How does a small helical protein hold on to a surface where greasy and polar groups lie side by side? That is the problem posed by this site on a bacterial diacylglyceryl transferase. Its loops and helices present aromatic rings, prolines and aliphatic side chains, mixed with charges and exposed backbone, and any polar group that a binder covers must give up some of its water.

Here is the target: MSIQWHETTEQPHVNPLDLVEEIVVANDWRFERQDSDELAVEVAGTWCNYRLLFIWQDDFSSLQFFCQYCIAVPDPIRDKLYPLLGKVNERLWLGHFIFPSDEVSPVFRHTLLMRGTSGASLEQIEDLVDFGLSEAERFYPAFQYVIMGGGDADQALKAAIVDILGEA

And here is our starting point, a minibinder of 70 residues: SELEAIEALANEKLDELMAAKSPEERAEVMKEFRELQKEQLKKSDKKEEVKEIFQEFDQKMMEEVAKMEQ

Predicted starting complex, target first:
């Protein structure tokens, strides 16, 4: 007796960037897709036009998301921001801010792991974008406070929290 | 023009920043700058041009503060 099985094919390789592009087009955001694995988007915010970057890592079935401010932090004040990053990141339940040595501004980042799933949903992408933009908007005043020669990170967060409550 | 008037307001905040004598004074100027930005963006039909003005002045302000740190 021989058993004939169709080998189970891997899940379809659905690049989530096609879905991201659909969302971007639906929102009329400016974007550039350099290749199948990278999509850059410009989104207007209160403080600046944020640059979103989506990178699909096919080998790891993961989608990297970045939200970057539109500023360039001068070298003499760069090191003042690292303690603030730690304090800001304590307040995040998703993702985190980094300031890589090869970047000119802080960047919010988060990575979605999709191995074993049917791919990204519309809602996942929208929520990630909304969260990244919201946190960038929320904490820009704290980054700006330290950049402008304010006190240490604790003072910057107190100043930013006062601004948030004043808006309410 | 509208944009020239907005540039003048932003430049006034830059001058106030450079004249500030303490971190607390600089923070107050920056709070006023953020409020100015919100007000002008709300009023203007030329929102992208207004944002570019404020991004430019935000960058200028950072560069002036960096000089103070040297």
């Amino acid at each position: 007796m021989s058993i004939q099985w169709h080998e189970t094919t891997e899940q379809p390789h659905v690049n989530p960037l096609d879905l991201v592009e659909e969302i971007v087009v639906a929102n009329d955001w400016r974007f550039e897709r350099q290749d199948s694995d990278e999509l850059a988007v410009e989104v207007a915010g209160t403080w600046c036009n944020y640059r979103l970057l989506f990178i699909w890592q096919d080998d790891f079935s993961s989608l990297q998301f970045f939200c970057q401010y539109c500023i360039a932090v001068p070298d003499p004040i760069r090191d003042k921001l690292y303690p603030l990053l730690g304090k800001v990141n304590e307040r995040l339940w998703l993702g985190h801010f980094i300031f890589p040595s090869d970047e000119v501004s802080p960047v919010f980042r988060h990575t979605l792991l999709m191995r074993g799933t049917s791919g990204a949903s519309l809602e996942q992408i929208e929520d990630l974008v909304d969260f990244g933009l919201s946190e960038a908007e929320r904490f820009y005043p704290a980054f700006q406070y330290v950049i402008m020669g304010g006190g240490d990170a604790d003072q910057a967060l107190k100043a930013a929290i006062v601004d948030i409550l004043g808006e309410a | 023009s509208e944009l020239e008037a907005i540039e003048a307001l932003a430049n006034e905040k830059l001058d106030e920043l450079m004249a500030a004598k303490s971190p607390e004074e600089r923070a107050e100027v920056m709070k006023e700058f953020r409020e100015l930005q919100k007000e002008q963006l709300k009023k203007s039909d030329k929102k992208e041009e207004v944002k570019e003005i404020f991004q430019e002045f935000d960058q200028k302000m950072m560069e002036e503060v960096a000089k103070m740190e040297q």

The binder meets the site with two helices. Helix 2 runs past the target's Trp47, Gln144 and Tyr145, while helix 3 follows the target's stretch from Cys70 to Lys80, and both reach its Met148. Structures and binding changes alike come from a prediction model and its score, not from experiments. Each variant is built on the working design, the best so far, and compared with it.

We begin with K31Y+Q59W. The binder's Lys31, on helix 2, has no lasting contact with the target, while Gln59, on helix 3, rests against the target's Ala72 and hydrogen-bonds to its backbone. The variant is inferior by the score, and we leave it behind. It cannot be placed reliably on the target, so there are no new contacts to read. Losing the backbone bond may matter, but either replacement could be responsible.

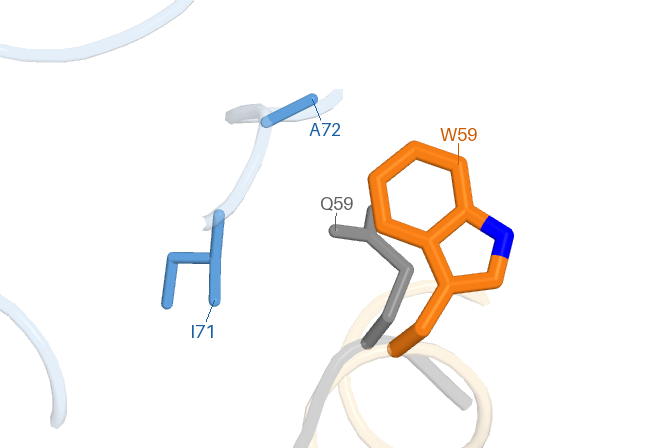
Q59W beside the target's Ile71 and Ala72, with the old side chain in gray, the new one in orange and target residues in blue. Each close-up shows one of several predicted models, with close polar atoms joined by dashes; a bond that most other predictions lack is treated as absent in the text.

Next is F33N+M62V. Phe33, on helix 2, does not engage the target, whereas Met62, on helix 3, lies against the target's Ile71, Pro74 and Ile147. By the score this is about a tie, so the starting design stays. Asn33 finds no partner, and Val62 keeps the same neighbors and adds the target's Met148. Other helix 3 contacts lapse, to the target's Tyr140, Pro76 and Ile77, so gains and losses may cancel.

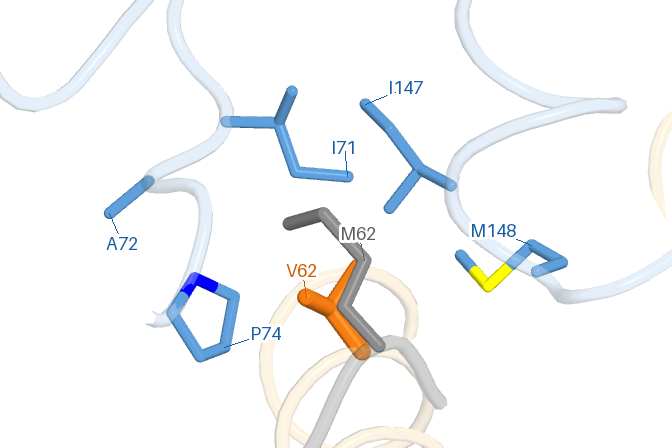
M62V among the target's Ile71, Ala72, Pro74, Ile147 and Met148.

Now take K38L+K51R. Lys38, on helix 2, leans on the target's Trp47 and forms a salt bridge with its Glu167. Lys51, on helix 3, only grazes the target's Ala44, Gly45 and Asn49. This pair is superior by the score, and both replacements enter the working design. Leu38 gives up the salt bridge but stays on Trp47, while Arg51 settles against Ala44 and hydrogen-bonds to the backbone of Gly45. Leucine plausibly suits an indole ring, and arginine offers more reach and more donors than lysine, but we cannot divide the credit.

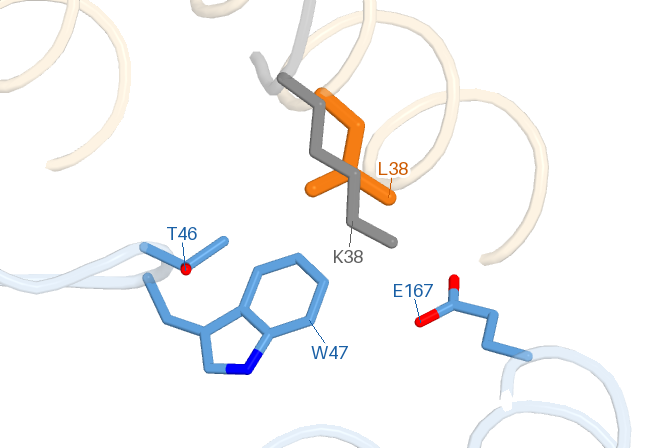
K38L with the target's Thr46, Trp47 and Glu167.

In Q55G+E69V, both replacements fall on helix 3. Gln55 touches the target's Cys48 and Cys70, and Glu69 pairs with its Lys80. The result is inferior by the score, and neither is kept. Gly55 makes no stable contact, and Val69 trades the salt bridge for contact with the target's Pro76 and Ile77. The cost could lie in the lost charge pair, the lost packing, or glycine's tendency to loosen a helix.

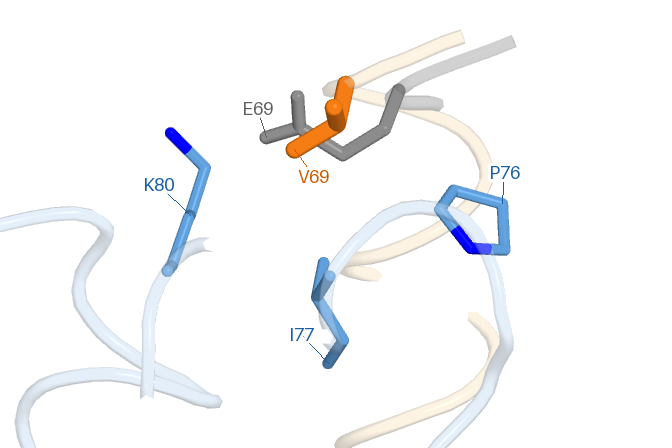
E69V near the target's Pro76, Ile77 and Lys80.

What about R34F+A66L? At this stage Arg34, on helix 2, lies against the target's Trp47, and Ala66, on helix 3, against its Pro74 and Pro76. By the score the variant is far inferior, and it is dropped. No trustworthy arrangement of the complex emerges. Leucine may crowd the prolines, or a rigid ring may fit poorly where a flexible cation was, but these are guesses.

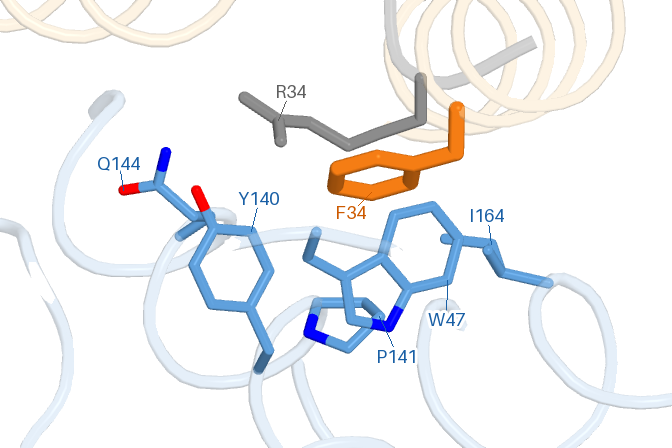
R34F with the target's Trp47, Tyr140, Pro141, Gln144 and Ile164.

We turn to Q37L, on helix 2, where the glutamine contacts the target's Trp47 and hydrogen-bonds to the backbone of its Thr46. This replacement proves superior by the score and is carried forward. Leu37 loses the hydrogen bond and keeps the tryptophan. Farther along the helix, the binder's Met30 and Arg34 regain contact with the target's Gln144, the arginine with a hydrogen bond. A likely reading is that nonpolar cover for Trp47 is worth more than the polar link, and lets the helix seat better.

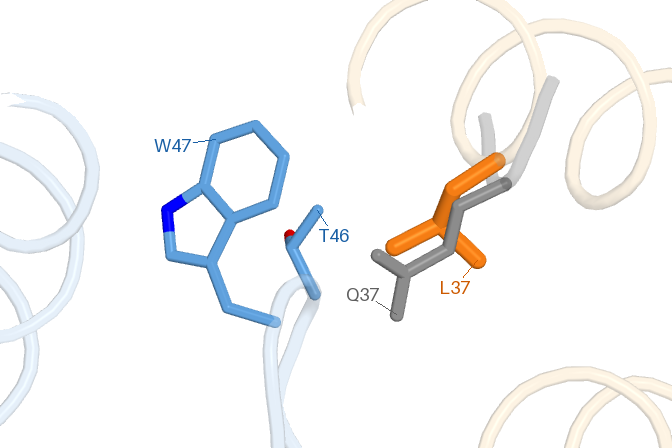
Q37L beside the target's Thr46 and Trp47.

D58N removes a charge from helix 3, where Asp58 hydrogen-bonds to the target's Tyr140 and Gln144. The score is essentially unchanged, and we keep the aspartate. Asn58 bonds to the same partners, which suggests that the negative charge is dispensable here.

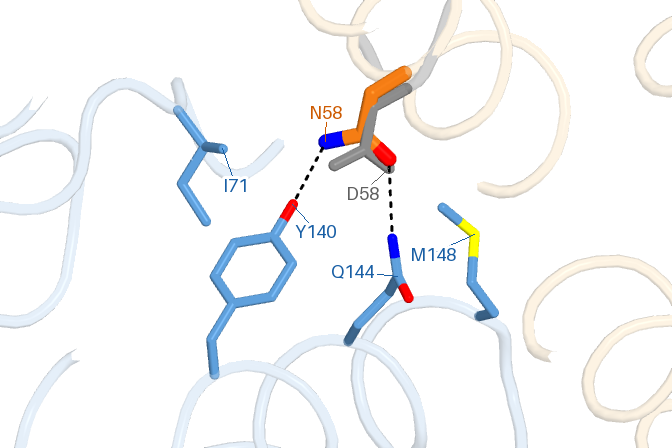
D58N with the target's Ile71, Tyr140, Gln144 and Met148.

R34K exchanges one cation for another. The binder's Arg34 now lies across the target's Trp47, Pro141 and Gln144, hydrogen-bonding to the last. Lysine is inferior by the score, so arginine stays. Lys34 retains only Trp47, and the binder's Met61 loses the target's Met148, although its Gln55 gains a bond to the target's Asn49. Positive charge alone seems insufficient, probably because the broad, flat guanidinium group can pack and donate hydrogen bonds at once.

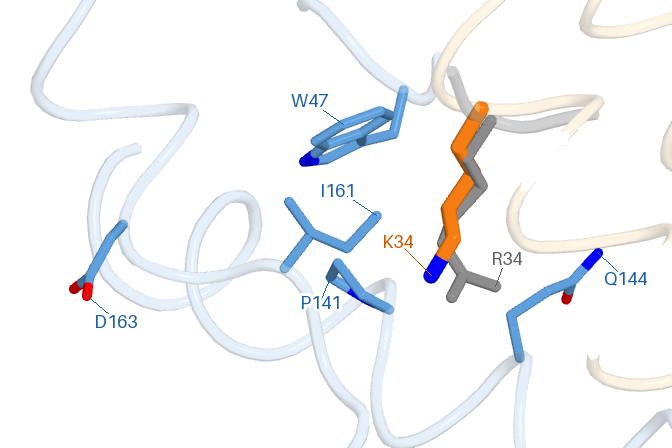
R34K among the target's Trp47, Pro141, Gln144, Ile161 and Asp163.

With A27E we move toward the start of helix 2, where the alanine touches the target's Tyr145. The variant comes out about level by the score and is not adopted. Glu27 contacts the target's Tyr145 and Gly149, and hydrogen-bonds to that tyrosine and to the backbone of Gly151. Perhaps the new bonds only repay the cost of taking water from a carboxylate.

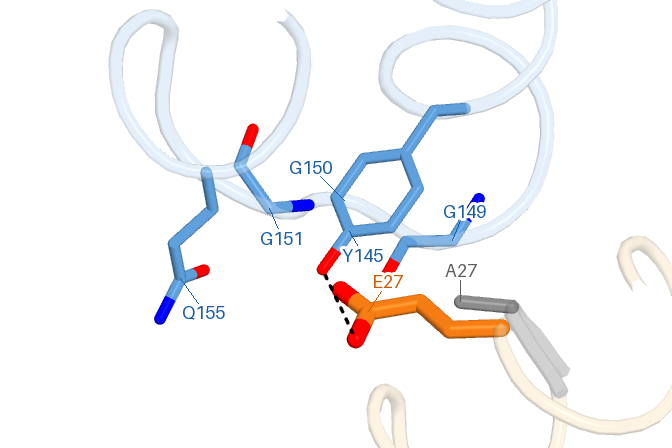
A27E with the target's Tyr145, Gly149, Gly150, Gly151 and Gln155.

R51E reverses a charge on helix 3, where the arginine bonds to the backbone of the target's Gly45. This one is far inferior by the score, and we retain Arg51. Glu51 merely brushes the target's Ala44, Gly45 and Thr46, and the binder's Met61 loses the target's Met148. A backbone carbonyl needs a donor, which glutamate cannot supply, so this end of the helix probably loses an anchor.

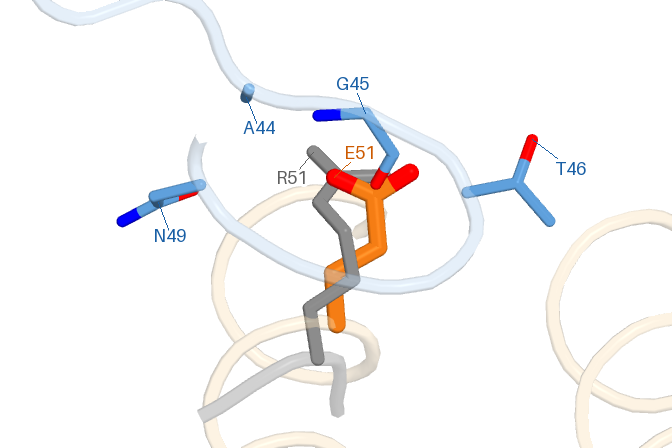
R51E near the target's Ala44, Gly45, Thr46 and Asn49.

Consider D58N+M61S, both on helix 3. Asp58 bonds to the target's Tyr140 and Gln144, and Met61 rests on its Met148. By the score the combination is inferior, and we set it aside. Asn58 holds only Tyr140, and Ser61 hardly reaches Met148. Since D58N alone is neutral, suspicion falls on serine, which offers little hydrophobic surface and is a poorer helix former than methionine.

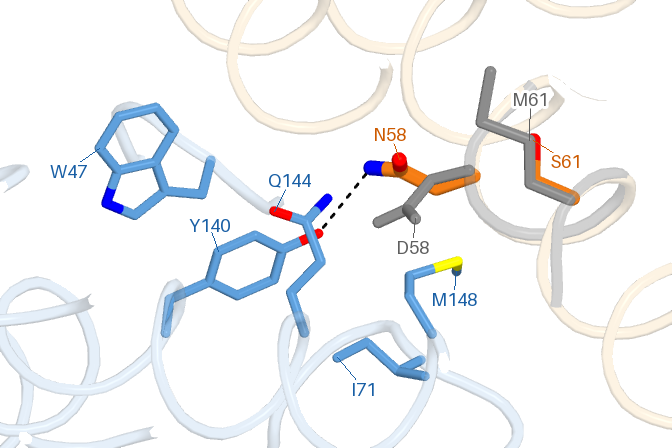
D58N+M61S with the target's Trp47, Ile71, Tyr140, Gln144 and Met148.

Now M62Y. This helix 3 methionine currently sits among the target's Ile71, Pro74, Ile147 and Met148. The variant is far superior by the score and becomes the working design. Tyr62 keeps all those neighbors and also reaches the target's Gln144, both touching it and hydrogen-bonding to it. The binder's Asp58 releases Gln144, and its Arg26 gains contact with Met148 as Met61 loses it. Tyrosine seems to match this mixed patch, with a ring for the hydrophobic walls and a hydroxyl for the amide, a combination that neither methionine nor valine offers.

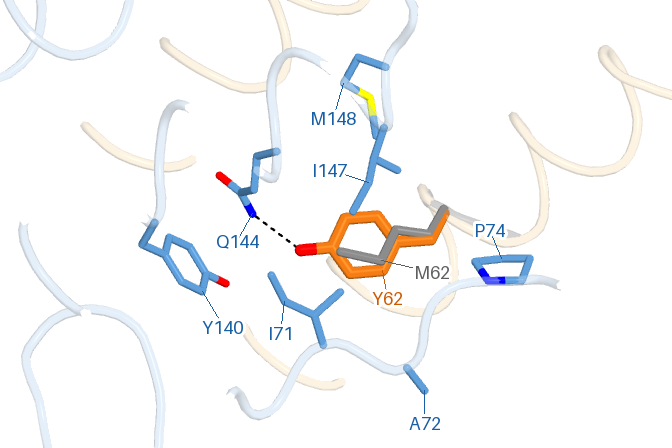
M62Y among the target's Ile71, Ala72, Pro74, Tyr140, Gln144, Ile147 and Met148.

A27I returns us to the binder's alanine beside the target's Tyr145. Isoleucine is far inferior by the score, so the alanine remains. Ile27 touches Tyr145 and the target's Gly150. Meanwhile the binder's Arg34 stops packing against the target's Gln144, and its Gln55 gains a bond to the backbone of the target's Asn49. Size alone is a poor explanation, since glutamate is tolerated in the earlier working design. A stiff, beta-branched side chain may shift the helix, though the contacts do not settle it.

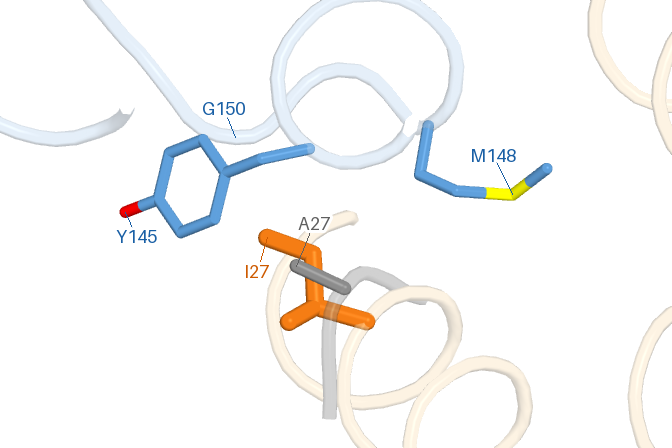
A27I beside the target's Tyr145, Met148 and Gly150.

E69N changes the glutamate at the end of helix 3, the salt-bridge partner of the target's Lys80. The outcome is far inferior by the score, and Glu69 stays. Asn69 touches the target's Pro76 instead. The binder's Val65 and Ala66 lose the target's Ile77 and Pro76 respectively, and new hydrogen bonds from its Asp58 and Tyr62 evidently do not compensate. The charge pair probably pins down this end of the helix.

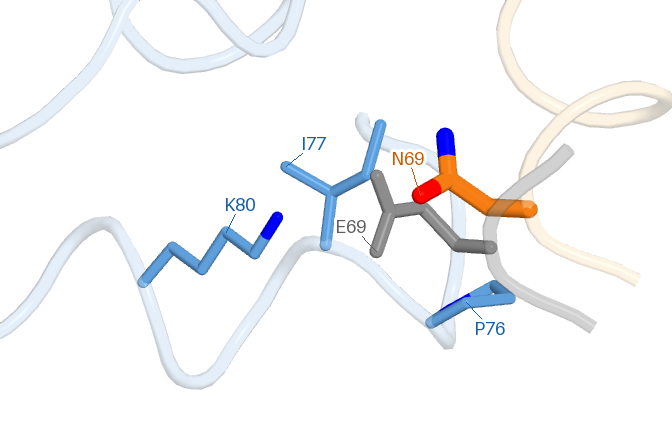
E69N near the target's Pro76, Ile77 and Lys80.

E63D+E69Y alters two glutamates on helix 3. Glu63 just skims the target's Pro74, and Glu69 pairs with its Lys80. By the score this variant is far inferior, and neither replacement is kept. Asp63 has no steady partner, while Tyr69 spreads over the target's Pro74, Pro76 and Ile77. Contacts shift as far away as the binder's Arg51, which loses its bond to the target's Gly45. We cannot exclude a role for Asp63, but added packing at position 69 again seems a poor substitute for the salt bridge.

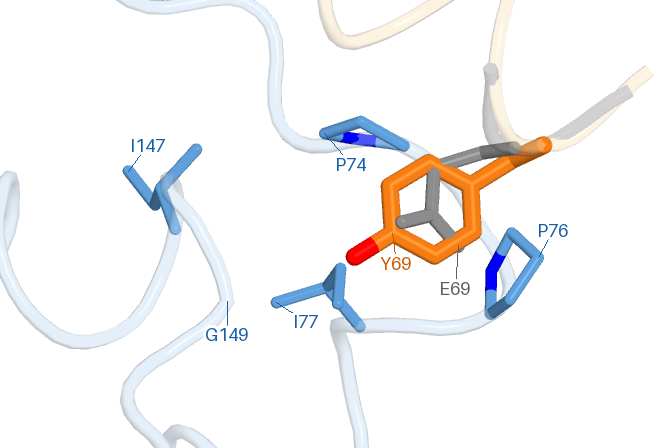
E69Y with the target's Pro74, Pro76, Ile77, Ile147 and Gly149, the old binder overlaid on the new pose.

D58N comes up again, now with Tyr62 nearby and the binder's Asp58 bonded only to the target's Tyr140. The two designs are roughly equivalent by the score, and the aspartate stays. Asn58 bonds to both Tyr140 and the target's Gln144, but the added bond appears to bring little, perhaps because Arg34 and Tyr62 already serve that glutamine.

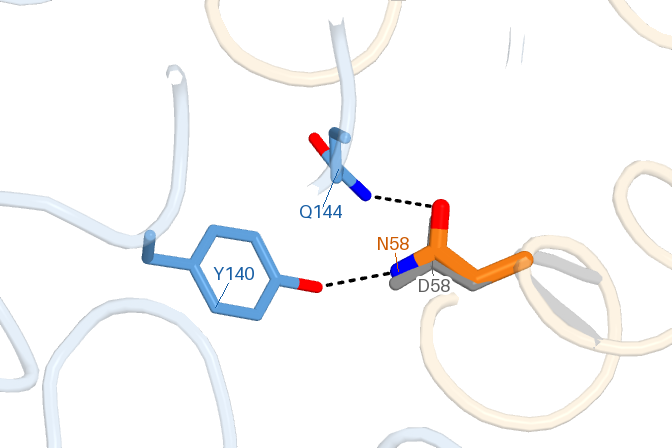
D58N beside the target's Tyr140 and Gln144.

The best design overall therefore carries Q37L+K38L+K51R+M62Y. It is far superior to the start by the score, and its interface is predicted with confidence.

Its sequence is: SELEAIEALANEKLDELMAAKSPEERAEVMKEFRELLLEQLKKSDKKEEVREIFQEFDQKMYEEVAKMEQ

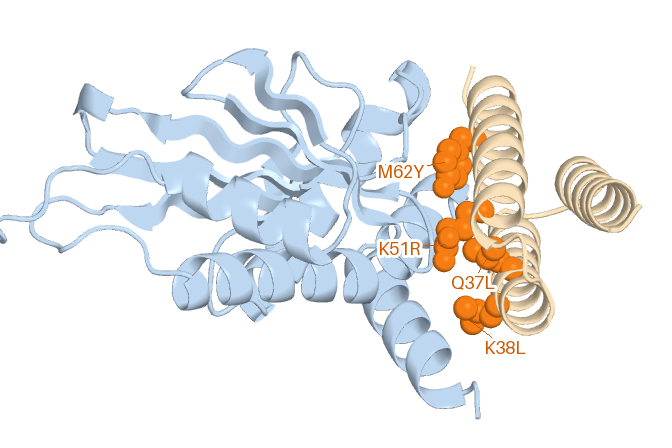
The whole final complex, with the target in pale blue, the binder in pale orange and the side chains that differ from the start as orange spheres.

So what does this target want from a binder? At the center, the predictions favor tyrosine at binder position 62, covering the target's Ile71, Pro74, Ile147 and Met148 while bonding to its Gln144. Around the target's Trp47 they favor arginine at 34 and leucine at 37, with leucine at 38 supported only as part of a pair. Toward the ends of helix 3 they favor polar anchors: arginine at 51 for the backbone of the target's Gly45, and glutamate at 69 for its Lys80. Position 58 accepts either aspartate or asparagine as a partner for the target's Tyr140.

The same predictions argue against an acid at binder position 51, a neutral residue at 69, lysine at 34, isoleucine at 27 and probably serine at 61. On weaker evidence, from paired replacements, they favor leaving the binder's Gln55, Gln59 and Ala66 alone. Extra contacts do not by themselves improve predicted binding, which does best with a well-fitted, largely nonpolar middle held between complementary polar groups.